# A nanobody against UPF0102 protein KC474_07360

The starting nanobody lay along a helical stretch of its target, UPF0102 protein KC474_07360 from an unclassified member of the Cyanobacteriota, with CDR3 reaching across to a strand near the C-terminus.

Target sequence: MTRNRQWLGRYGETVALRYVQSERGFTILDTNWRDGRRGELDIVAFDDNRLRLRFIEVKTRRTTQFGHPAEAVNTSKQDTIRHLAQAYITQRQGILPQYRDVSFDIISIQLDAQHTHQIEYLESAF

Starting nanobody: QVQLQESGGGLVQAGGSLRLSCAASGSFFSGNAMGWYRQAPGKEREFVAGIITDDLIIYADSVKGRFTISRDNDTVYLQMNSLKPEDTAVYYCAAFRFIRGRVYKVKEYWGQGTQVTVSS

Predicted complex (target, then binder):
Amino acid sequence: MTRNRQWLGRYGETVALRYVQSERGFTILDTNWRDGRRGELDIVAFDDNRLRLRFIEVKTRRTTQFGHPAEAVNTSKQDTIRHLAQAYITQRQGILPQYRDVSFDIISIQLDAQHTHQIEYLESAF
Amino acid sequence: QVQLQESGGGLVQAGGSLRLSCAASGSFFSGNAMGWYRQAPGKEREFVAGIITDDLIIYADSVKGRFTISRDNDTVYLQMNSLKPEDTAVYYCAAFRFIRGRVYKVKEYWGQGTQVTVSS
Repeated sequence: MTRNRQWLGRYGETVALRYVQSERGFTILDTNWRDGRRGELDIVAFDDNRLRLRFIEVKTRRTTQFGHPAEAVNTSKQDTIRHLAQAYITQRQGILPQYRDVSFDIISIQLDAQHTHQIEYLESAF
Repeated sequence: QVQLQESGGGLVQAGGSLRLSCAASGSFFSGNAMGWYRQAPGKEREFVAGIITDDLIIYADSVKGRFTISRDNDTVYLQMNSLKPEDTAVYYCAAFRFIRGRVYKVKEYWGQGTQVTVSS
């Protein structure tokens, strides 16, 4: 059984959600939110300390040799995420916590050969 | 070291139900994320459901509305209703523990799997 194949599913999202909640202390507002069009927001969280809405994209990588995690979200995907974030805010107007700004972050989960994986959090990655 | 033990698999007719259980050994599972994965013959292992808290649960699209994940202390359950032949697979319990250090890491733990077979 190849232990690294499971990373290709939604494994990374489960790990990322736990990380965001327990290790960063952010409040999870939504997961896998869709506008009914193409694309989805992986994690929407509120950073109480900074009054910041965080739109977090989850990326799982098998090696470090294939570029920086921030570079793994191309310009087209970044634009899609920005448009989805605007739609999210519009549809949640009046029920979102009072926020000062927004950020687009990346959680990179790097696969390891020994059932231990490294997590990197890239704030304001784009 | 955490050990996970699945139970509750078996053979069931299409439309039937099964309830899977996964017990974790040790005292470390409070606060850890847990989930269920499955692997059908000739296919890659796939996510089924994950639970971070009773209020923060995610499901694969293919099982939404039919499966319910829940947790009681260090035991996680998967209630599987309206089973279909395509749900036939080995079901694996997984747990994820965060390790703080110079590099932030997550350690994954897996059970040995329990077979679920759905006959038509």

Numbering runs sequentially along each chain rather than by an antibody scheme. All structures and changes in binding were computed, and none was checked by experiment.

Binder Ile52 and Ile58 of CDR2 rested against target Leu17, while Phe96 and Phe98 of CDR3 covered the helix around target Thr14, Val15 and Tyr19. Further along CDR3, binder Tyr104, Val106 and Glu108 made backbone hydrogen bonds to target Ile119, His117 and His115, respectively. Each round altered the working design, meaning the top-ranked sequence at that point.

## CDR3 near target Tyr19 and Glu23

The first round combined p.Phe98Ser and p.Lys107Thr, and the pair was predicted to be harmless but no gain. Binder Phe98 had lain against target Val15, Arg18, Tyr19, Glu23 and Ile119, whereas serine only grazed Arg18. Binder position 107 was peripheral with either side chain. The contacts did not explain why losing the ring cost so little, and neither substitution was kept.

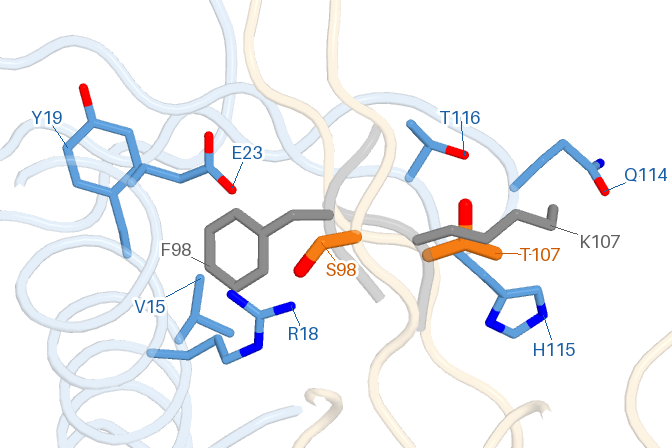
The substitutions p.Phe98Ser and p.Lys107Thr near target Arg18, Tyr19 and His115, with old side chains gray, new ones orange and target residues blue. Dashes in these pictures mark polar contacts in a single prediction; the description keeps to bonds found in a majority of the models.

With p.Tyr104Phe, the modelled interaction stayed about the same. Removing the hydroxyl ended a hydrogen bond to target Glu23, but the ring still met Tyr19, Glu23 and Ile119, and the backbone bond survived. The hydroxyl therefore seemed dispensable, although tyrosine stayed in the working design.

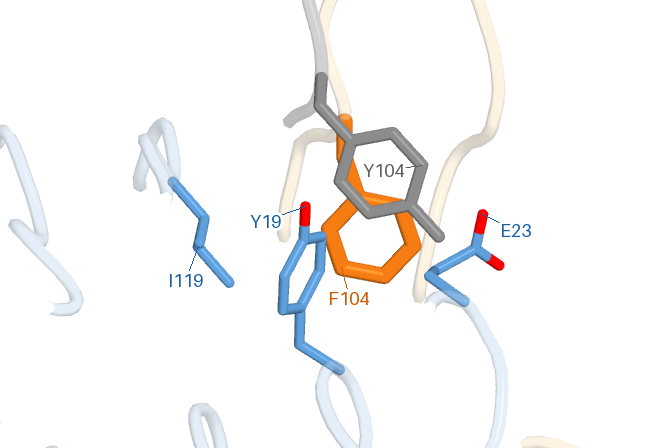
The substitution p.Tyr104Phe beside target Tyr19, Glu23 and Ile119.

## CDR1 and CDR2 near target Arg18 and Gln21

The p.Thr53Phe variant ranked worse and was dropped. Binder Thr53 had only brushed target Gln21, and with phenylalanine the nanobody could not be placed reliably. A large ring may have been a poor fit for this polar edge of the helix.

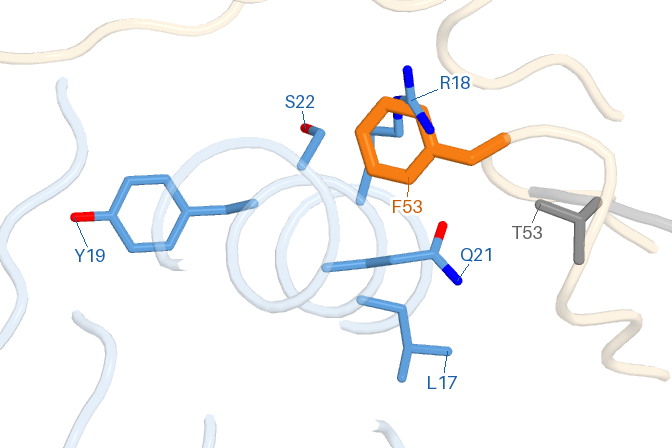
The p.Thr53Phe variant laid onto the earlier pose, near target Arg18, Gln21 and Ser22.

In CDR1, p.Gly31Trp was predicted to weaken binding. The glycine backbone had hydrogen-bonded to target Arg18, while the variant gave no dependable pose. Tryptophan could have crowded that approach or restricted the loop's shape, and glycine was retained.

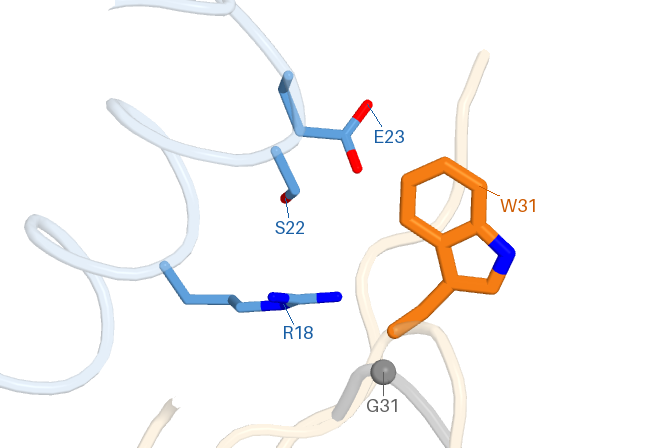
The p.Gly31Trp variant laid onto the earlier pose, near target Arg18, Ser22 and Glu23.

## The CDR3 strand

Together, p.Val106Thr and p.Lys107Thr were expected to give a weaker binder, and both were discarded. Binder Val106 had nestled among target Val15, His117 and Ile119, and the variant's placement was uncertain. Threonine resembles valine in shape but would bring a hydroxyl into a largely nonpolar pocket. That made it the likelier cause, since p.Lys107Thr had been tolerated in another pairing, though neither was tested alone.

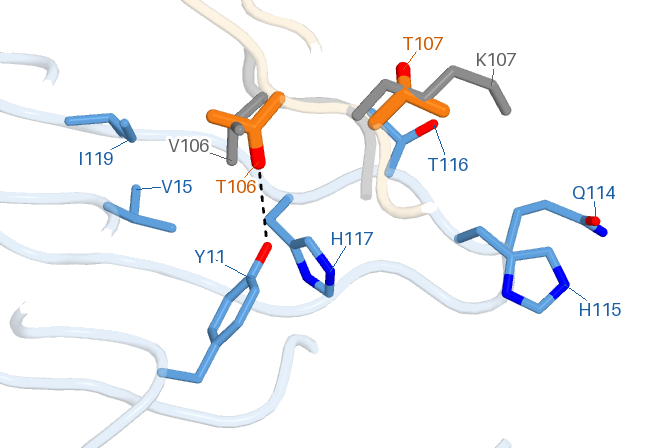
The substitutions p.Val106Thr and p.Lys107Thr near target Val15, His115, His117 and Ile119.

Next came p.Glu108Asp, which was predicted to strengthen binding greatly. Aspartate preserved the hydrogen bonds to target His115 and His117, including the backbone pairing, and added one to Tyr11. Binder Trp110 also came to rest against that tyrosine. Being one methylene shorter probably placed the carboxylate better among these polar rings, and this variant became the working design.

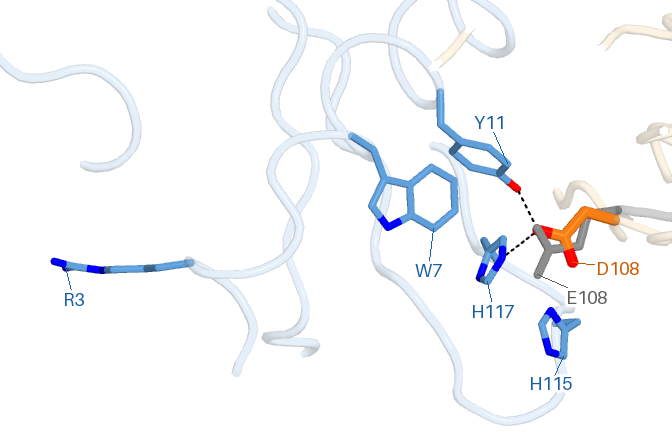
The substitution p.Glu108Asp among target Tyr11, His115 and His117.

## CDR2 and CDR1 along the helix

The double substitution p.Thr53Ser and p.Tyr59Trp ranked better, and both were carried forward. By then binder Thr53 hydrogen-bonded to target Gln21, and serine kept that bond while giving up the accompanying packing. Binder Tyr59 had scarcely reached target Arg10, whereas Trp59 bonded to it through the backbone. Binder Phe96 also traded target Tyr11 for Arg18. A small resettling on the helix may have helped, but the credit could not be divided between the substitutions.

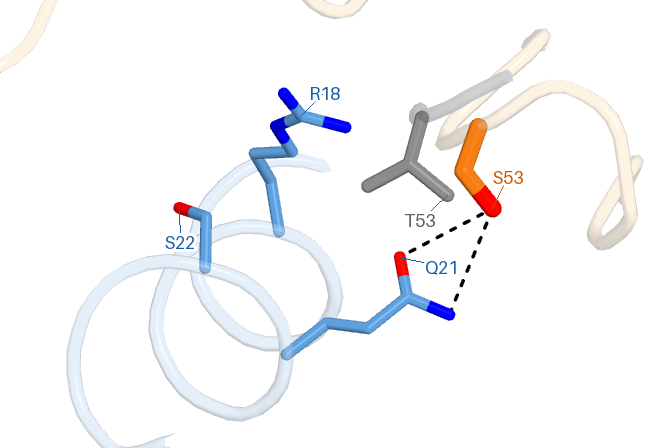
The substitution p.Thr53Ser near target Arg18, Gln21 and Ser22.

Adding just a methyl group, p.Gly31Ala made the modelled interaction much weaker. Alanine held no persistent contact with the target, and the backbone bond to target Arg18 passed to binder Asn32. Taken with the tryptophan result, this suggested that the loop needed glycine's conformational freedom or its lack of a side chain. Glycine stayed.

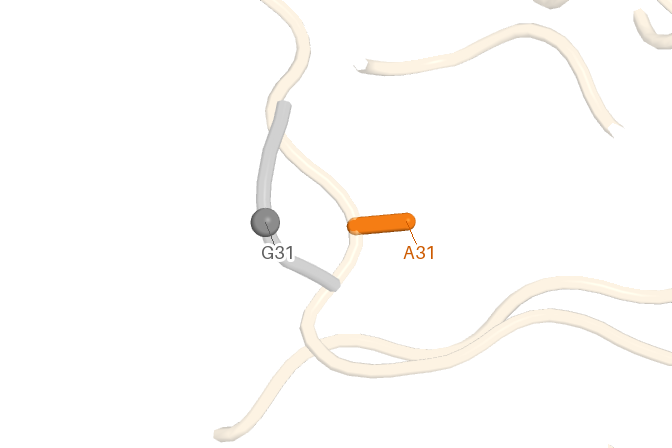
The substitution p.Gly31Ala, with the old binder laid onto the new pose and no target residue close enough to be drawn.

The substitution p.Ile52Gln was predicted to be very harmful and was rejected. Binder Ile52 had fitted against target Thr14, Leu17 and Arg18, with a backbone bond to the arginine. Glutamine left the pose unresolved, perhaps because a flexible amide could not replace a compact hydrocarbon on this patch.

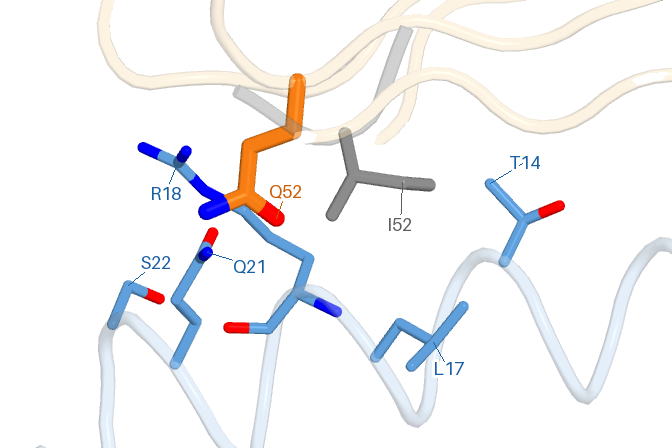
The p.Ile52Gln variant laid onto the earlier pose, near target Thr14, Leu17 and Arg18.

## The helix face around target Thr14 and Val15

A much weaker binder was expected from p.Phe96Arg, which was also set aside. The phenylalanine had covered target Thr14, Val15 and Arg18, and no trustworthy complex emerged without it. Arginine would put a positive charge on a mostly nonpolar surface beside target Arg18, a plausible reason for the loss.

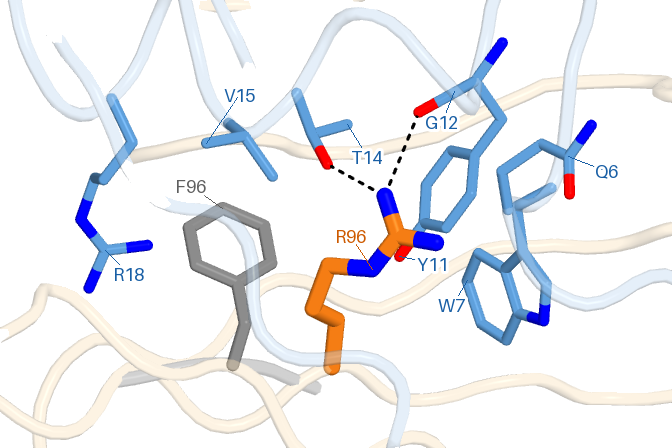
The substitution p.Phe96Arg near target Thr14, Val15 and Arg18.

Pairing p.Ile52Thr with p.Phe98Ile ranked far worse, and neither was adopted. Both binder residues had contacted target Arg18 and its neighbours, and the variant had no clear docking position. The smaller, more polar threonine was the stronger suspect, given the earlier results at both positions, but the isoleucine could also have contributed.

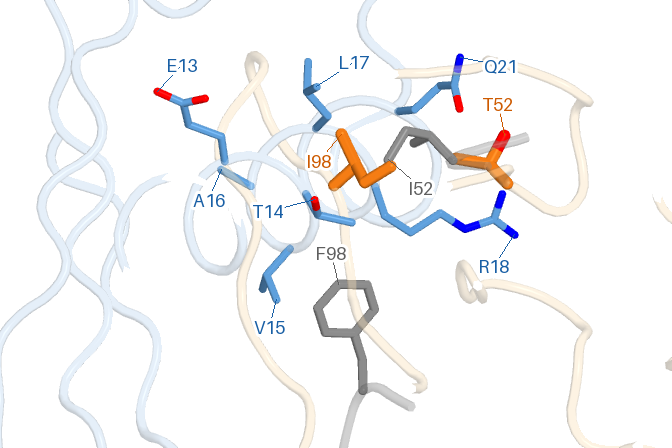
The p.Ile52Thr and p.Phe98Ile variant laid onto the earlier pose, near target Thr14, Val15, Leu17 and Arg18.

On its own, p.Phe98Leu left predicted binding essentially unchanged. Leucine still reached target Arg18, Tyr19 and Glu23 but lost Val15 and Ile119. As with serine, the many contacts of the ring appeared to overstate its importance. With nothing gained, the working design kept phenylalanine.

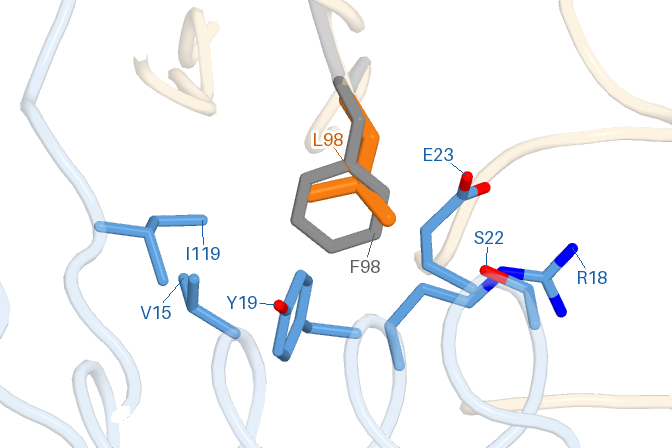
The substitution p.Phe98Leu near target Val15, Arg18, Tyr19 and Ile119.

## Both ends of CDR3

The combination of p.Phe96Gly and p.Asp108Val was predicted to weaken binding severely and was not kept. It removed both the ring over target Thr14 and Val15 and the carboxylate beside Tyr11, His115 and His117. The resulting pose was unreliable, and either loss might have been enough.

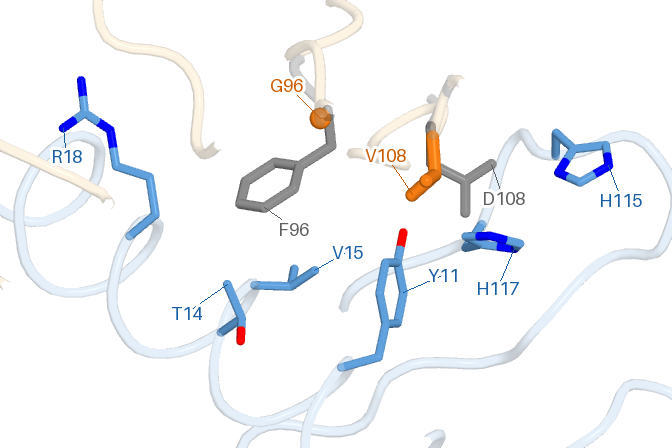
The p.Phe96Gly and p.Asp108Val variant laid onto the earlier pose, near target Tyr11, Val15, His115 and His117.

When p.Lys105Asn accompanied p.Val106Thr, the modelled interaction became far weaker, so both were dropped. Binder Lys105 had lain along target Thr116 and His117, next to Val106 in its pocket, and the variant could not be positioned with confidence. This repeat with Thr106 again pointed to a need for a nonpolar side chain, although the shorter asparagine may have shared the blame.

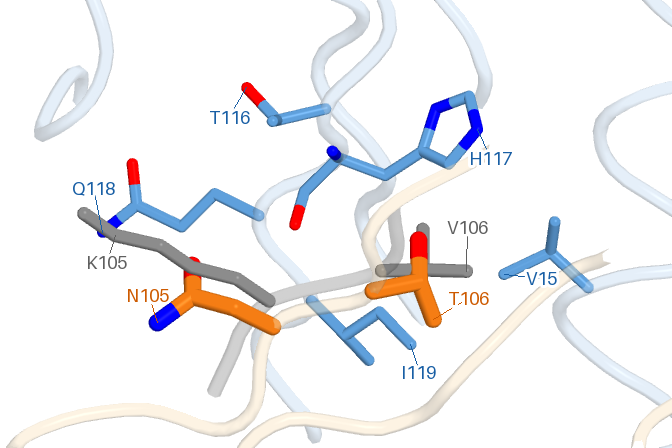
The substitutions p.Lys105Asn and p.Val106Thr near target Val15, Thr116, His117 and Ile119.

## CDR2 against target Leu17

The p.Ile52Tyr variant was expected to be a far weaker binder and was discarded. It yielded no convincing pose to replace the isoleucine's fit against target Thr14, Leu17 and Arg18. Tyrosine offers ample nonpolar surface, so this site probably selected for size and shape as well as hydrophobicity.

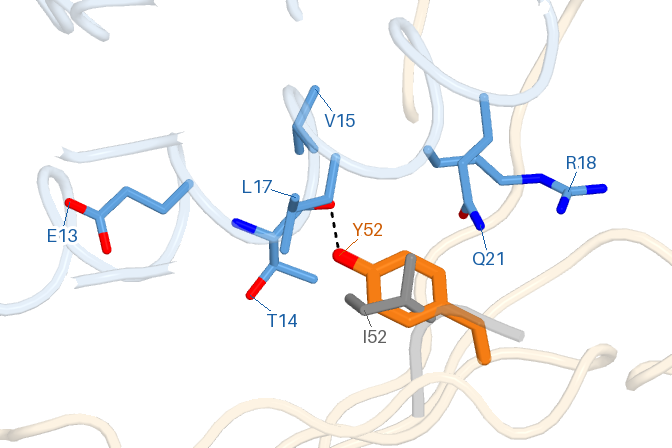
The substitution p.Ile52Tyr near target Thr14, Leu17 and Arg18.

A round combining p.Ser53Thr and p.Ile58Asn ranked much worse, leaving the working design unchanged. The restored threonine lacked serine's hydrogen bond to target Gln21, and asparagine only skimmed Thr14 and Leu17, where isoleucine had sat firmly. The backbone bonds from binder Ile52 to target Arg18 and from binder Trp59 to target Arg10 also vanished. Since threonine had been workable earlier, losing the hydrophobic Ile58 more likely loosened the loop, though this was not isolated.

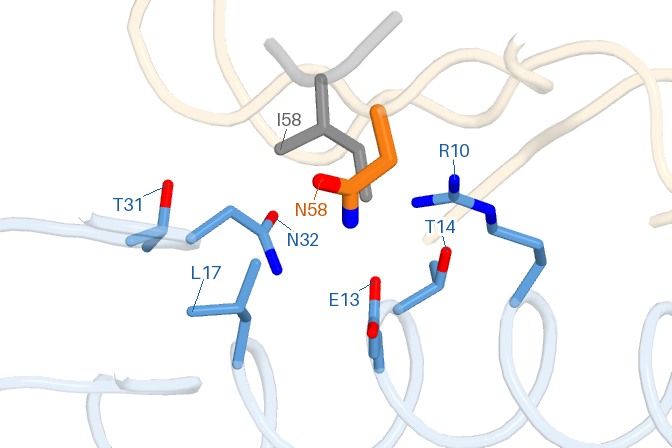
The substitution p.Ile58Asn near target Glu13, Thr14 and Leu17.

## The polar site around target Tyr11

The substitution p.Asp108Leu was predicted to be highly harmful and was rejected. Leucine made no lasting target contact, forfeiting the hydrogen bonds to target Tyr11, His115 and His117 and even the backbone pairing. Its branched shape resembles aspartate's, so the missing carboxylate was the probable cause.

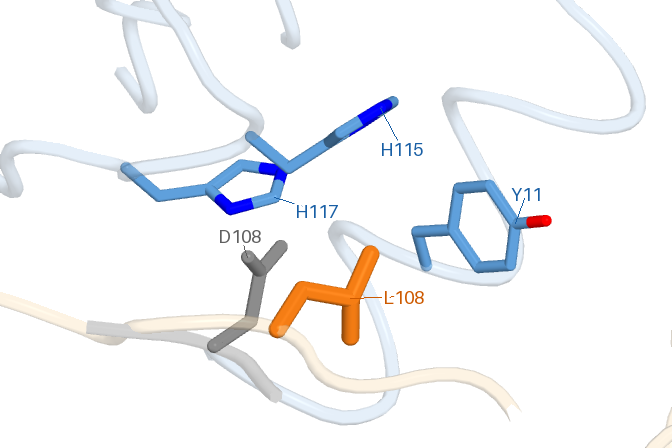
The substitution p.Asp108Leu beside target Tyr11, His115 and His117.

Reverting with p.Asp108Glu made the modelled interaction much weaker, and aspartate stayed. Glutamate bonded to target Tyr11 and His115 but missed His117, whereas in the starting design it had missed Tyr11. The bonds from binder Trp59 to target Arg10 and from binder Tyr104 to target Glu23 were lost too. Charge alone was apparently insufficient, as only the shorter acid bonded to the tyrosine and both histidines at once.

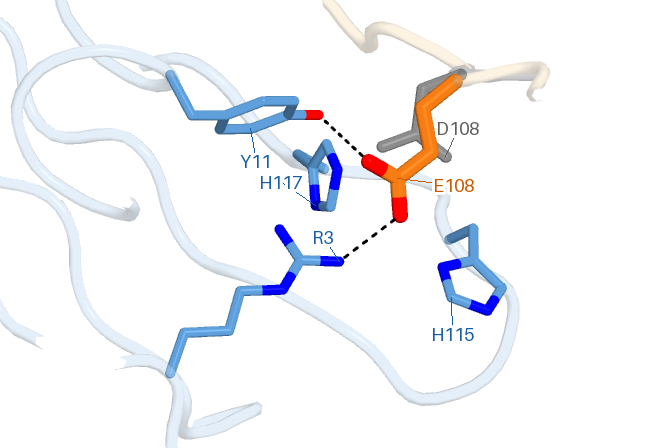
The substitution p.Asp108Glu beside target Tyr11, His115 and His117.

## What the target asked of a binder

The best design overall carried p.Thr53Ser, p.Tyr59Trp and p.Glu108Asp. It ranked far better than the start, and its interface was predicted with confidence.

Final nanobody: QVQLQESGGGLVQAGGSLRLSCAASGSFFSGNAMGWYRQAPGKEREFVAGIISDDLIIWADSVKGRFTISRDNDTVYLQMNSLKPEDTAVYYCAAFRFIRGRVYKVKDYWGQGTQVTVSS

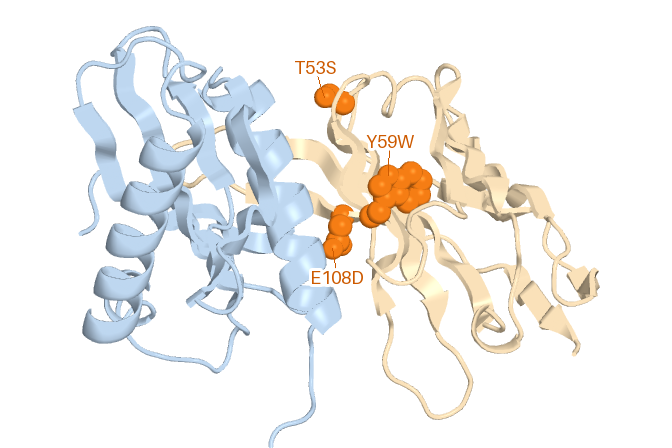
The whole final complex, with the target pale blue, the binder pale orange and side chains that differ from the start as orange spheres.

The predictions most clearly favored a short acid at binder position 108, facing target Tyr11, His115 and His117. Along the helix they favored glycine at binder position 31, isoleucine at 52 and phenylalanine at 96. Paired substitutions less directly supported nonpolar Ile58 and Val106 in the binder, the latter within the CDR3 stretch that paired with the target's strand. Binder Ser53 and Trp59 were favored as a pair, while position 98 and the Tyr104 hydroxyl allowed some latitude.

The predictions argued against adding a side chain at binder position 31, placing a bulky ring at 52 or 53, or putting polar or charged groups on the nonpolar patches around target Val15 and Leu17. At binder position 108, they disfavored both a longer acid and a hydrophobic replacement.